# Fitting a helical minibinder to a charged patch on a GNAT acetyltransferase

This site asks a binder to cover small hydrophobic surfaces set among charged side chains. One stretch places leucine and isoleucine beside two acids, while another surrounds a proline with lysine and arginine. Burying the nonpolar parts risks stripping water from the neighbouring charges.

The target is a GNAT family acetyltransferase from Euryarchaeota: MIINRDKLVFRKATSKDIPELIKFKILLLDELNEYTNKDNLEKLKIELEKFFTEYLETENFVSWVVEYEGELIATSGLILWRVPPRYDCVHGKYGYISNMYTVPKARRNGISTELIKKLIEDAKKMNLDILNLHATKDGIKMYRRFGFKDPKDPEIELNLGNY

The starting design is a 68-residue minibinder: MTLEDARELLEFALRMYARSGRFRERYKKEGNESGLKWAEFVYQHWKKQVKDVYKNYRRAAREERRKQ

Folding the sequences together gives this model.
């Protein structure tokens, strides 16, 4: 189906969207080959509902979504988190871009590009110092066109379930 | 959308559809009703996406022939 750009509705998500936000997150994680056995799926759904219930419509989580002909076809997310200020982060405010998903039939229509623009505009209004994310190989070229660069120092992690 | 873009999306959707079918069959054999509910959701999603992506591919192919 060809996307009619005049029928795209970009709007911020509300609490009424939580069921669909959960569904889209599950679809995103499935595409990323994240682990999905039954016990983890039920726990994940519960924790996602808790997160969206607590954070959606607060200053700590912004989500732009796209409707087309009465259906959600794309989601996004911007999570605010804070650290002590430093020279290149004088407000101590980071924004983490997450939950970027467009249904396959609507891909390659510039929807993700427009969502990123809206998240960047909001980040500027919120006085965020740095936006970061973990890009897939398929998405990294788009983010680089917006000016995202590799961090100077590598990110390293400790899995606290196996220490 | 170019014909190559549409082809790539169709190939991807077909792979994901096939994978989702195996996932669904695994939960059926295991008798896992909760897991089957989620596997069925993912399966129906990809079934729908393949149909819509295939329509996009056919349209792109017709447009490419008219230009050539």
């Amino acid at each position: 189906m060809i996307i009619n750009r005049d029928k795209l509705v970009f709007r911020k998500a509300t609490s009424k969207d939580i069921p669909e936000l959960i569904k889209f997150k599950i679809l995103l994680l499935d595409e990323l080959n994240e682990y999905t056995n039954k016990d983890n799926l039920e726990k994940l759904k519960i924790e996602l509902e808790k997160f969206f219930t607590e954070y959606l419509e607060t200053e700590n989580f912004v989500s732009w979504v796209v409707e087309y002909e009465g259906e959600l076809i794309a989601t996004s997310g911007l999570i605010l988190w804070r650290v002590p200020p430093r020279y290149d982060c004088v407000h101590g405010k980071y924004g983490y871009i997450s939950n970027m998903y467009t249904v396959p039939k609507a891909r390659r229509n510039g929807i993700s590009t427009e969502l990123i623009k809206k998240l960047i505009e909001d980040a500027k209004k919120m006085n965020l110092d740095i936006l970061n994310l973990h890009a897939t190989k398929d998405g990294i070229k788009m983010y680089r066109r917006f000016g995202f660069k590799d961090p100077k120092d590598p990110e390293i992690e400790l899995n606290l379930g196996n220490y | 959308m170019t014909l190559e873009d549409a082809r790539e999306l169709l190939e991807f959707a077909l792979r994901m559809y096939a994978r989702s079918g195996r996932f669904r069959e695994r939960y059926k054999k295991e008798g896992n009703e909760s897991g089957l509910k989620w596997a069925e959701f993912v399966y129906q999603h990809w079934k729908k996406q393949v149909k819509d992506v295939y329509k996009n591919y056919r349209r792109a192919a017709r447009e490419e022939r008219r230009k050539q």

Every statement about binding rests on a prediction of the interface, with structures and outcomes alike computed rather than measured.

The binder presents two helices to the target. Each trial mutates the best binder so far, called the reference, and is compared with it. Mutations carry forward only when the variant becomes the new reference.

## Trial 1: Leu9Tyr + Lys55Ile

With Leu9Tyr + Lys55Ile, the modelled interaction gets much weaker. In the reference, Leu9 on the binder's first helix rests against target Arg107, while Lys55 on its second helix only grazes target Met1. The variant cannot be placed reliably. Crowding by the larger tyrosine is plausible, but this pair alone cannot assign the loss.

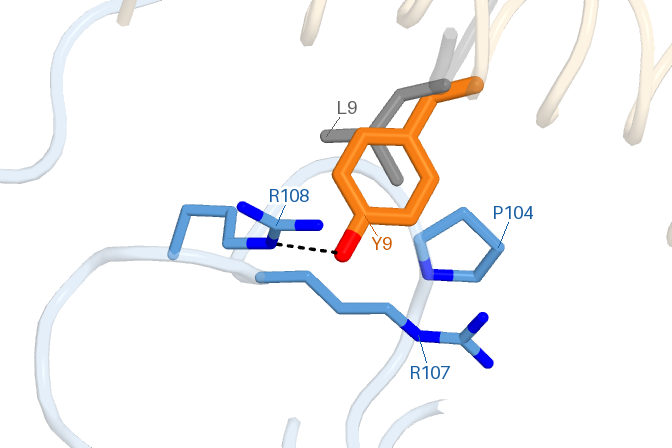
Leu9Tyr, with the old side chain in gray, the new one in orange, and target Pro104, Arg107 and Arg108 in blue. Throughout, dashed lines are the polar contacts of just the one model drawn; the text follows the consensus of the predictions, so the two can differ.

## Trial 2: Asn32Glu + Lys55Ile

Asn32Glu + Lys55Ile leaves the modelled interaction essentially unchanged, and the reference stands. Binder loop position 32 has no lasting contact either way, and Ile55 brushes target Met1 as lysine did. Binder Met1 leaves target Arg108 at no evident cost. Since Lys55Ile is tolerated here, Leu9Tyr probably caused the previous loss.

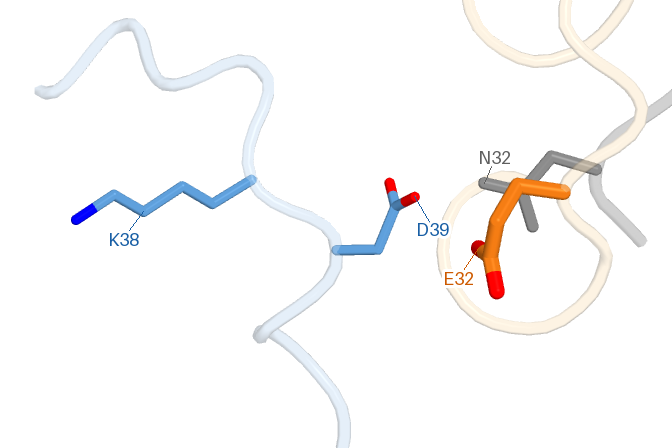
Asn32Glu, shown with target Lys38 and Asp39.

## Trial 3: Lys48Arg + Gln49Arg + Arg59Val

Lys48Arg + Gln49Arg + Arg59Val weakens the modelled interaction sharply, leaving no trustworthy pose. In the reference, binder Lys48 pairs with target Glu71, binder Gln49 hydrogen-bonds to the backbone of target Lys105, and binder Arg59 lies against target Ile2. Two arginines near that lysine could bring both repulsion and excess bulk.

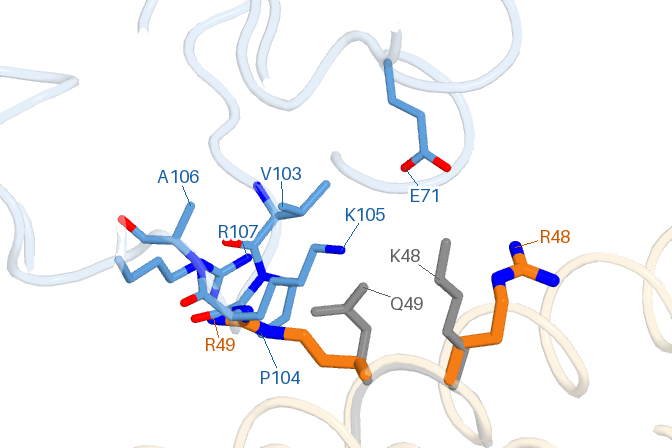
Gln49Arg + Lys48Arg laid onto the reference pose, with target Glu71 and Val103 through Arg107.

## Trial 4: Leu9Ala + Arg59Glu

The predicted interaction is far weaker for Leu9Ala + Arg59Glu, and the binder's placement becomes uncertain. Alanine probably cannot reproduce leucine's packing along target Arg107, while glutamate offers target Ile2 a shorter nonpolar stem than arginine does. Either could account for the loss.

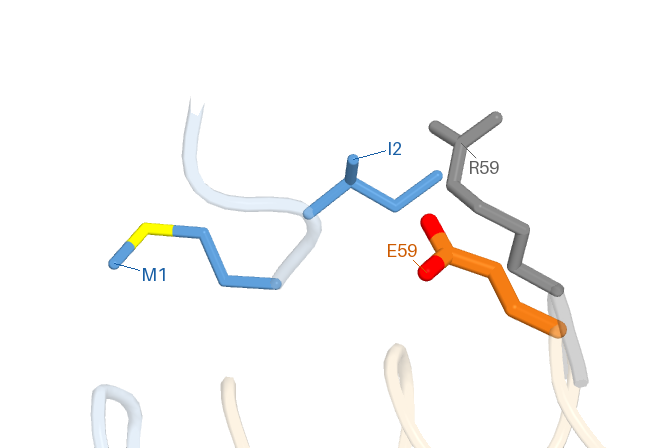
Arg59Glu, shown with target Met1 and Ile2.

## Trial 5: Asn32Glu + Val53Glu

Asn32Glu + Val53Glu makes the modelled interaction much weaker, with no dependable pose. Asn32Glu was tolerated in trial 2, so suspicion falls on Val53Glu. Binder Val53 sits against target Pro104, whose ring offers a carboxylate no hydrogen bond to replace lost water.

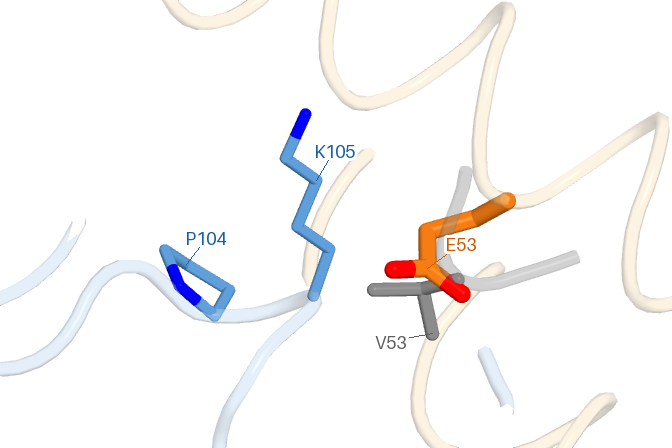
Val53Glu, with target Pro104 and Lys105.

## Trial 6: Phe41His + Gln49Ser

For Phe41His + Gln49Ser, the modelled interaction gets weaker. Binder Phe41 covers target Lys23 and Leu27, whereas the smaller, more polar histidine holds no consistent contact. Binder Ser49 still touches target Pro104 but loses the hydrogen bond to the Lys105 backbone, presumably for lack of reach.

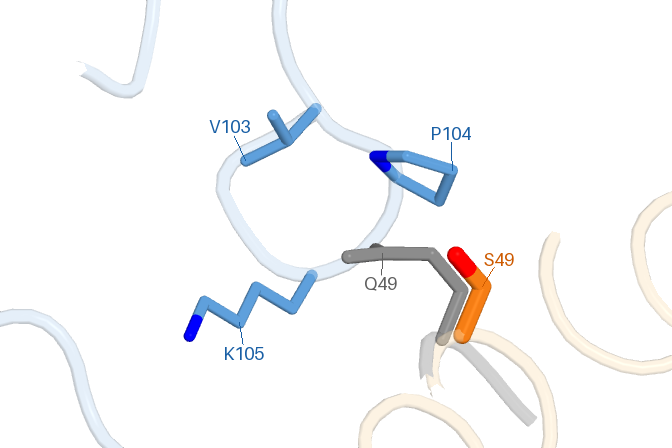
Gln49Ser, with target Val103, Pro104 and Lys105.

## Trial 7: Trp46Tyr + Gln49Glu

With Trp46Tyr + Gln49Glu, the modelled interaction gets stronger, and both mutations enter the reference. Binder Glu49 keeps the Pro104 contact and the backbone hydrogen bond to target Lys105, and now also lies against that lysine, where a negative charge should be welcome. Binder Tyr46 only skims target Glu31 and Pro104, which tryptophan covered, and binder Met1 leaves target Arg108. The glutamate is the easier explanation, although its effect is not isolated.

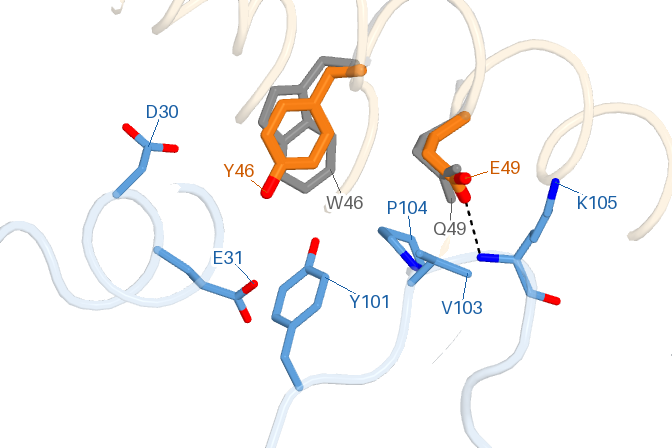
Gln49Glu + Trp46Tyr, with target Asp30, Glu31, Tyr101, Val103, Pro104 and Lys105.

## Trial 8: Val42Trp + Glu49Lys

Val42Trp + Glu49Lys greatly weakens the predicted interaction, and no convincing pose emerges. Binder Val42 sits against target Asp30, where an indole may not fit. Binder Lys49 reverses the charge beside target Lys105, so repulsion may contribute too.

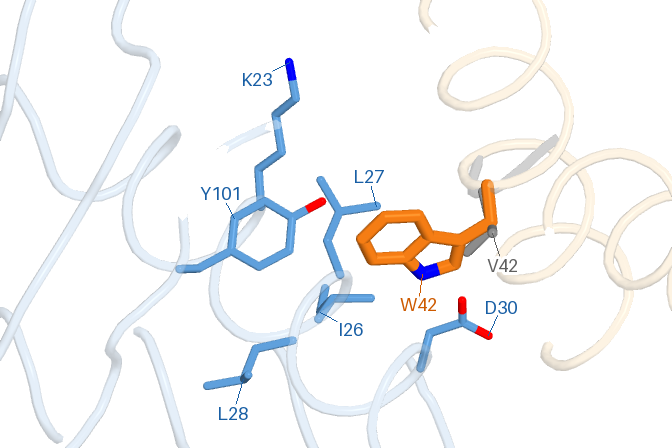
Val42Trp laid onto the reference pose, with target Lys23, Ile26, Leu27, Leu28, Asp30 and Tyr101.

## Trial 9: Phe12Ile + Glu49Ile

After Phe12Ile + Glu49Ile, the modelled interaction is much weaker and the pose unreliable. Binder Phe12 spans target Glu31 and Pro104, a reach that isoleucine may lack. At binder position 49, isoleucine removes both the charge and the side chain's ability to hydrogen-bond to target Lys105.

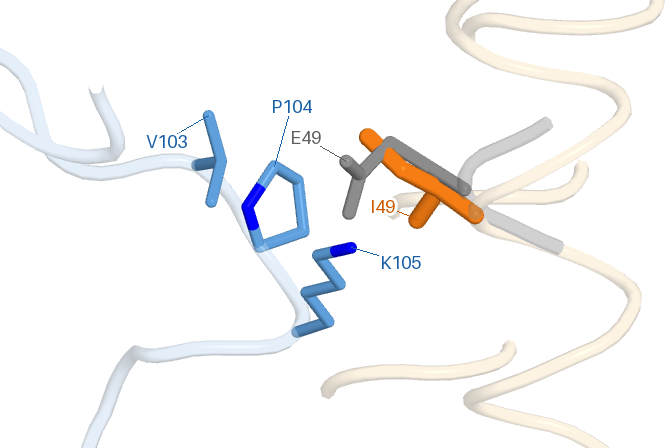
Glu49Ile, with target Val103, Pro104 and Lys105.

## Trial 10: Leu9Tyr + Val42Lys

Leu9Tyr + Val42Lys gives a far weaker modelled interaction, despite new polar contacts. Binder Tyr9 hydrogen-bonds to target Arg108, and binder Lys42 forms a salt bridge with target Asp30. However, that lysine also approaches target Lys38, and binder Tyr27 and Trp38 both lose their packing against target Tyr35. Repulsion and lost packing may outweigh the new bonds, and Tyr9 is already suspect from trial 1.

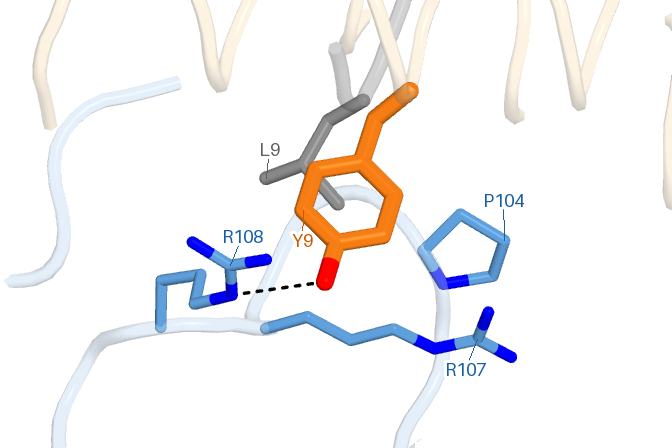
Leu9Tyr, with target Pro104, Arg107 and Arg108.

## Trial 11: Glu8Asp + Val42Gly + Asn56Gln

The modelled interaction weakens with Glu8Asp + Val42Gly + Asn56Gln. The binder's shorter Asp8 loses the salt bridge to target Arg108, and its Gly42 has no side chain to lay against target Asp30. Binder Gln56 keeps its hydrogen bonds to the backbone of target Met1 and Lys105 and adds packing, but neither this nor new contacts elsewhere appear to compensate.

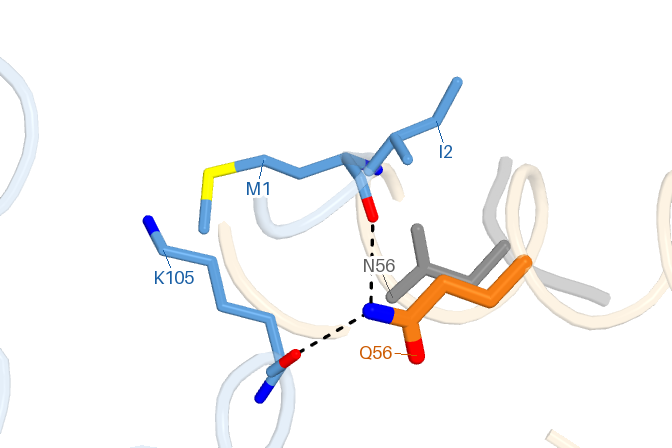
Asn56Gln, with target Met1, Ile2 and Lys105.

## Trial 12: Asp52Trp + Asn56Asp + Arg59Ile

Asp52Trp + Asn56Asp + Arg59Ile leaves the predicted interaction much weaker. Target Lys105 loses both its salt bridge with binder Asp52 and its backbone hydrogen bond with binder Asn56. The tryptophan does rest against target Met1 and Lys105, but cannot balance a charge. Binder Ile59 also scarcely reaches target Ile2, so the loss may be shared.

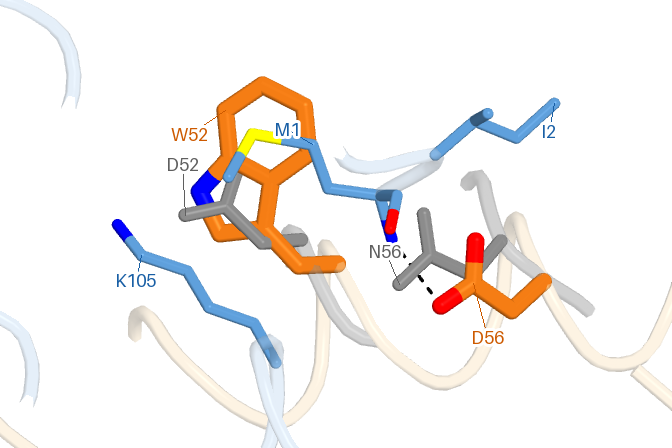
Asn56Asp + Asp52Trp, with target Met1, Ile2 and Lys105.

## Trial 13: Glu30Phe + His45Asn

With Glu30Phe + His45Asn, the computed interaction gets weaker. Binder Asn45 stays against target Leu27 but lacks histidine's ring and its hydrogen bond to target Tyr101. Binder Glu30 only brushed target Asn37, and phenylalanine finds no stable partner there. Binder Tyr27 also slips off target Tyr35, leaving several possible causes.

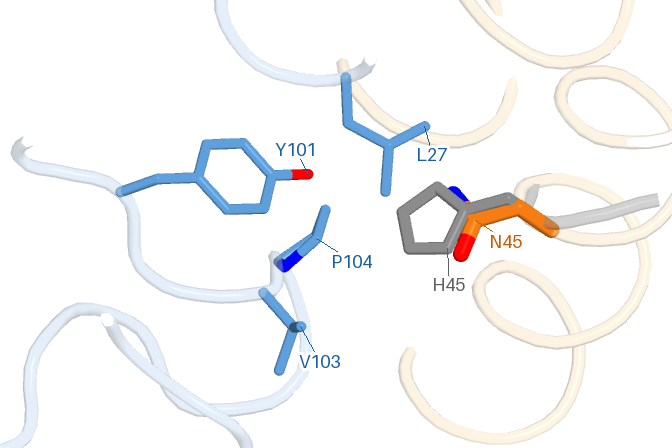
His45Asn, with target Leu27, Tyr101, Val103 and Pro104.

## Trial 14: Asn32Asp + Glu49Gln + Asp52Glu

Asn32Asp + Glu49Gln + Asp52Glu weakens the modelled interaction. Binder position 32 stays peripheral, and Gln49 keeps glutamate's contacts without its charge. Binder Glu52, though still acidic, loses the salt bridge to target Lys105 and a backbone-to-backbone hydrogen bond with target Met1. This suggests that an acid's placement matters as well as its charge.

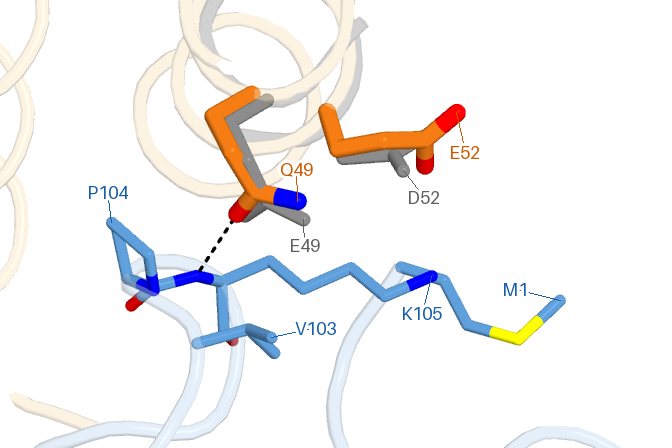
Glu49Gln + Asp52Glu, with target Met1, Val103, Pro104 and Lys105.

## Trial 15: Phe41Ala + Glu49Asp

For Phe41Ala + Glu49Asp, the predicted interaction is far weaker and the binding geometry unresolved. Alanine removes the ring that covers target Lys23, Ile26 and Leu27. Aspartate preserves the charge at binder position 49 but may fall short of the backbone of target Lys105.

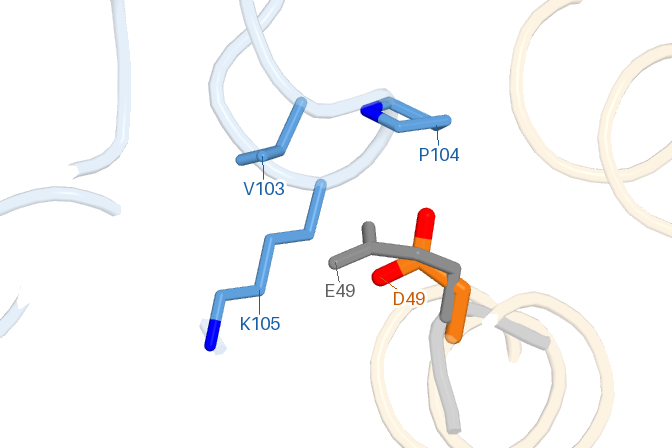
Glu49Asp, with target Val103, Pro104 and Lys105.

## Trial 16: Phe41Tyr + Asp52Phe

The modelled interaction gets weaker with Phe41Tyr + Asp52Phe. Binder Tyr41 retains target Lys23 and Leu27 but loses Ile26. Binder Phe52 lies against target Met1 and Lys105 without aspartate's salt bridge, and the bridge from binder Arg19 to target Asp30 also disappears. Contacts gained elsewhere apparently do not repay these losses.

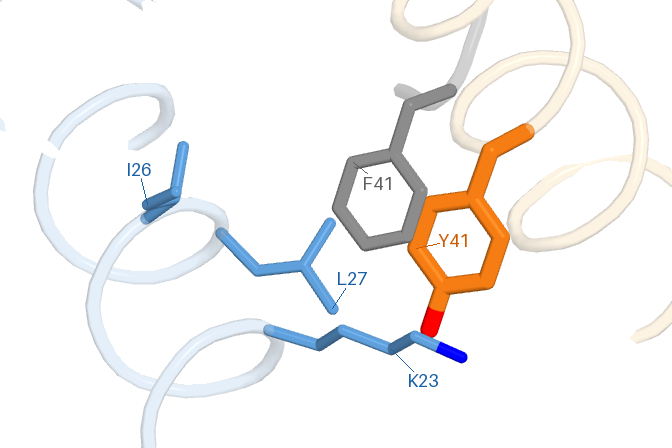
Phe41Tyr, with target Lys23, Ile26 and Leu27.

## Trial 17: Trp38Tyr + Val53Leu + Asn56Ile

Trp38Tyr + Val53Leu + Asn56Ile strengthens the modelled interaction, and all three join the reference. Binder Tyr38 stays against target Ile26, Asp30 and Leu41 and adds a hydrogen bond to Asp30, a natural partner for its hydroxyl. Binder Leu53 maintains nonpolar cover over target Pro104 and Lys105. Binder Ile56 trades hydrogen bonds to the target backbone for packing against Met1, Ile2 and Lys105. Any of these could contribute.

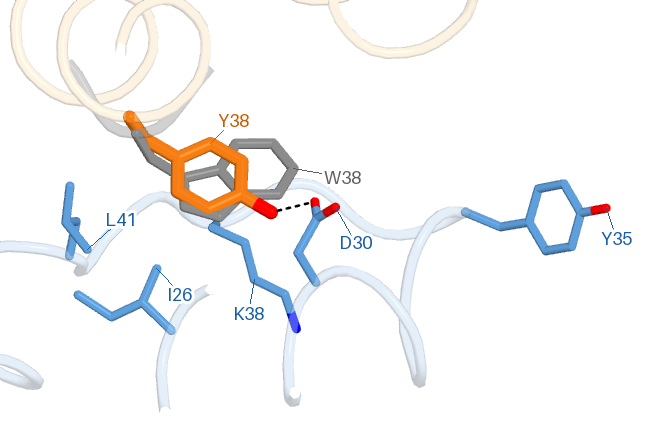
Trp38Tyr, with target Ile26, Asp30, Tyr35, Lys38 and Leu41.

## Trial 18: Glu49Leu + Arg59Leu

Glu49Leu + Arg59Leu yields a weaker predicted interaction. In the current reference, binder Glu49 engages target Lys105 through packing, a backbone hydrogen bond and a salt bridge. Leucine loses all of these and keeps only target Pro104. Binder Leu59 also lets go of target Ile2, so position 49 may not be solely responsible.

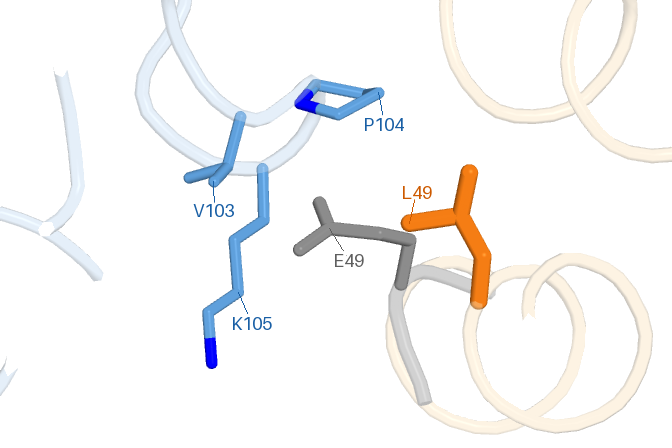
Glu49Leu, with target Val103, Pro104 and Lys105.

## Trial 19: His45Phe + Arg59Ala

With His45Phe + Arg59Ala, the modelled interaction gets stronger, and this variant becomes the reference. Binder Phe45 gives up the hydrogen bond to target Tyr101 but extends its packing from Leu27 and Val103 to Pro104. Read alongside His45Asn, this suggests that a ring covering this patch matters more than the bond. Binder Ala59 still touches target Ile2, and binder Tyr27 regains target Tyr35, so phenylalanine cannot take sole credit.

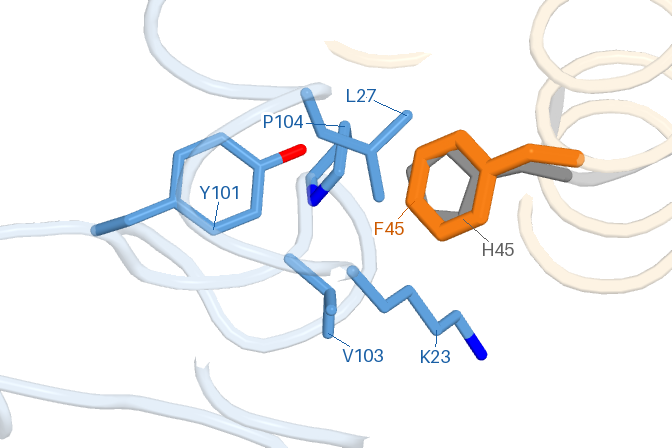
His45Phe, with target Lys23, Leu27, Tyr101, Val103 and Pro104.

## What this target wants from a binder

The best design overall comes from trial 19 and carries Trp38Tyr + His45Phe + Trp46Tyr + Gln49Glu + Val53Leu + Asn56Ile + Arg59Ala. Its interface is predicted with confidence, and its modelled interaction is much stronger than that of the starting design.

Its sequence is: MTLEDARELLEFALRMYARSGRFRERYKKEGNESGLKYAEFVYQFYKKEVKDLYKIYRAAAREERRKQ

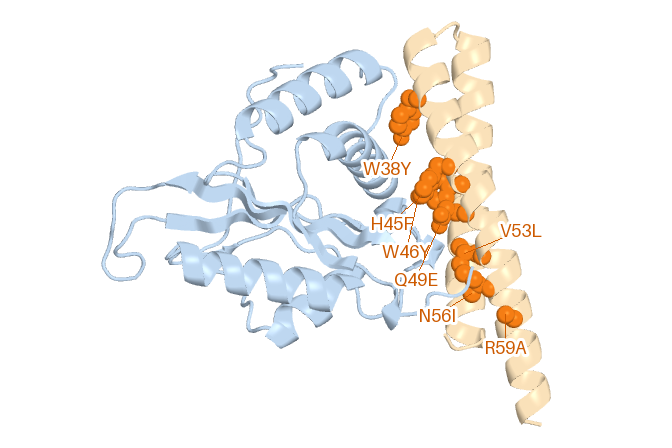
The final complex, with the target in pale blue, the binder in pale orange and side chains that differ from the start as orange spheres.

The predictions favor a hydrophobic stripe along the binder's second helix. Phe41 covers the target's Lys23, Ile26 and Leu27, Phe45 reaches from its Leu27 to Pro104, and Leu53 and Ile56 continue across its Pro104, Lys105 and Met1. On the binder's first helix, Leu9 lies along target Arg107 and Arg108, and Phe12 spans target Glu31 and Pro104.

Around this stripe, they favor polar partners of suitable length: binder Glu49 and Asp52 for target Lys105, binder Asp5 and Glu8 for target Arg108, and binder Arg19 and Tyr38 for target Asp30, with a compact valine at binder position 42.

The models argue against positive, nonpolar or shortened side chains at binder position 49, replacing Asp52 or Phe41, putting an acid at 53, and large changes of size at 9 or 42. Because the mutations came in groups, these preferences remain inferences. Overall, the predictions favor covering the nonpolar patches while keeping the neighbouring charges paired.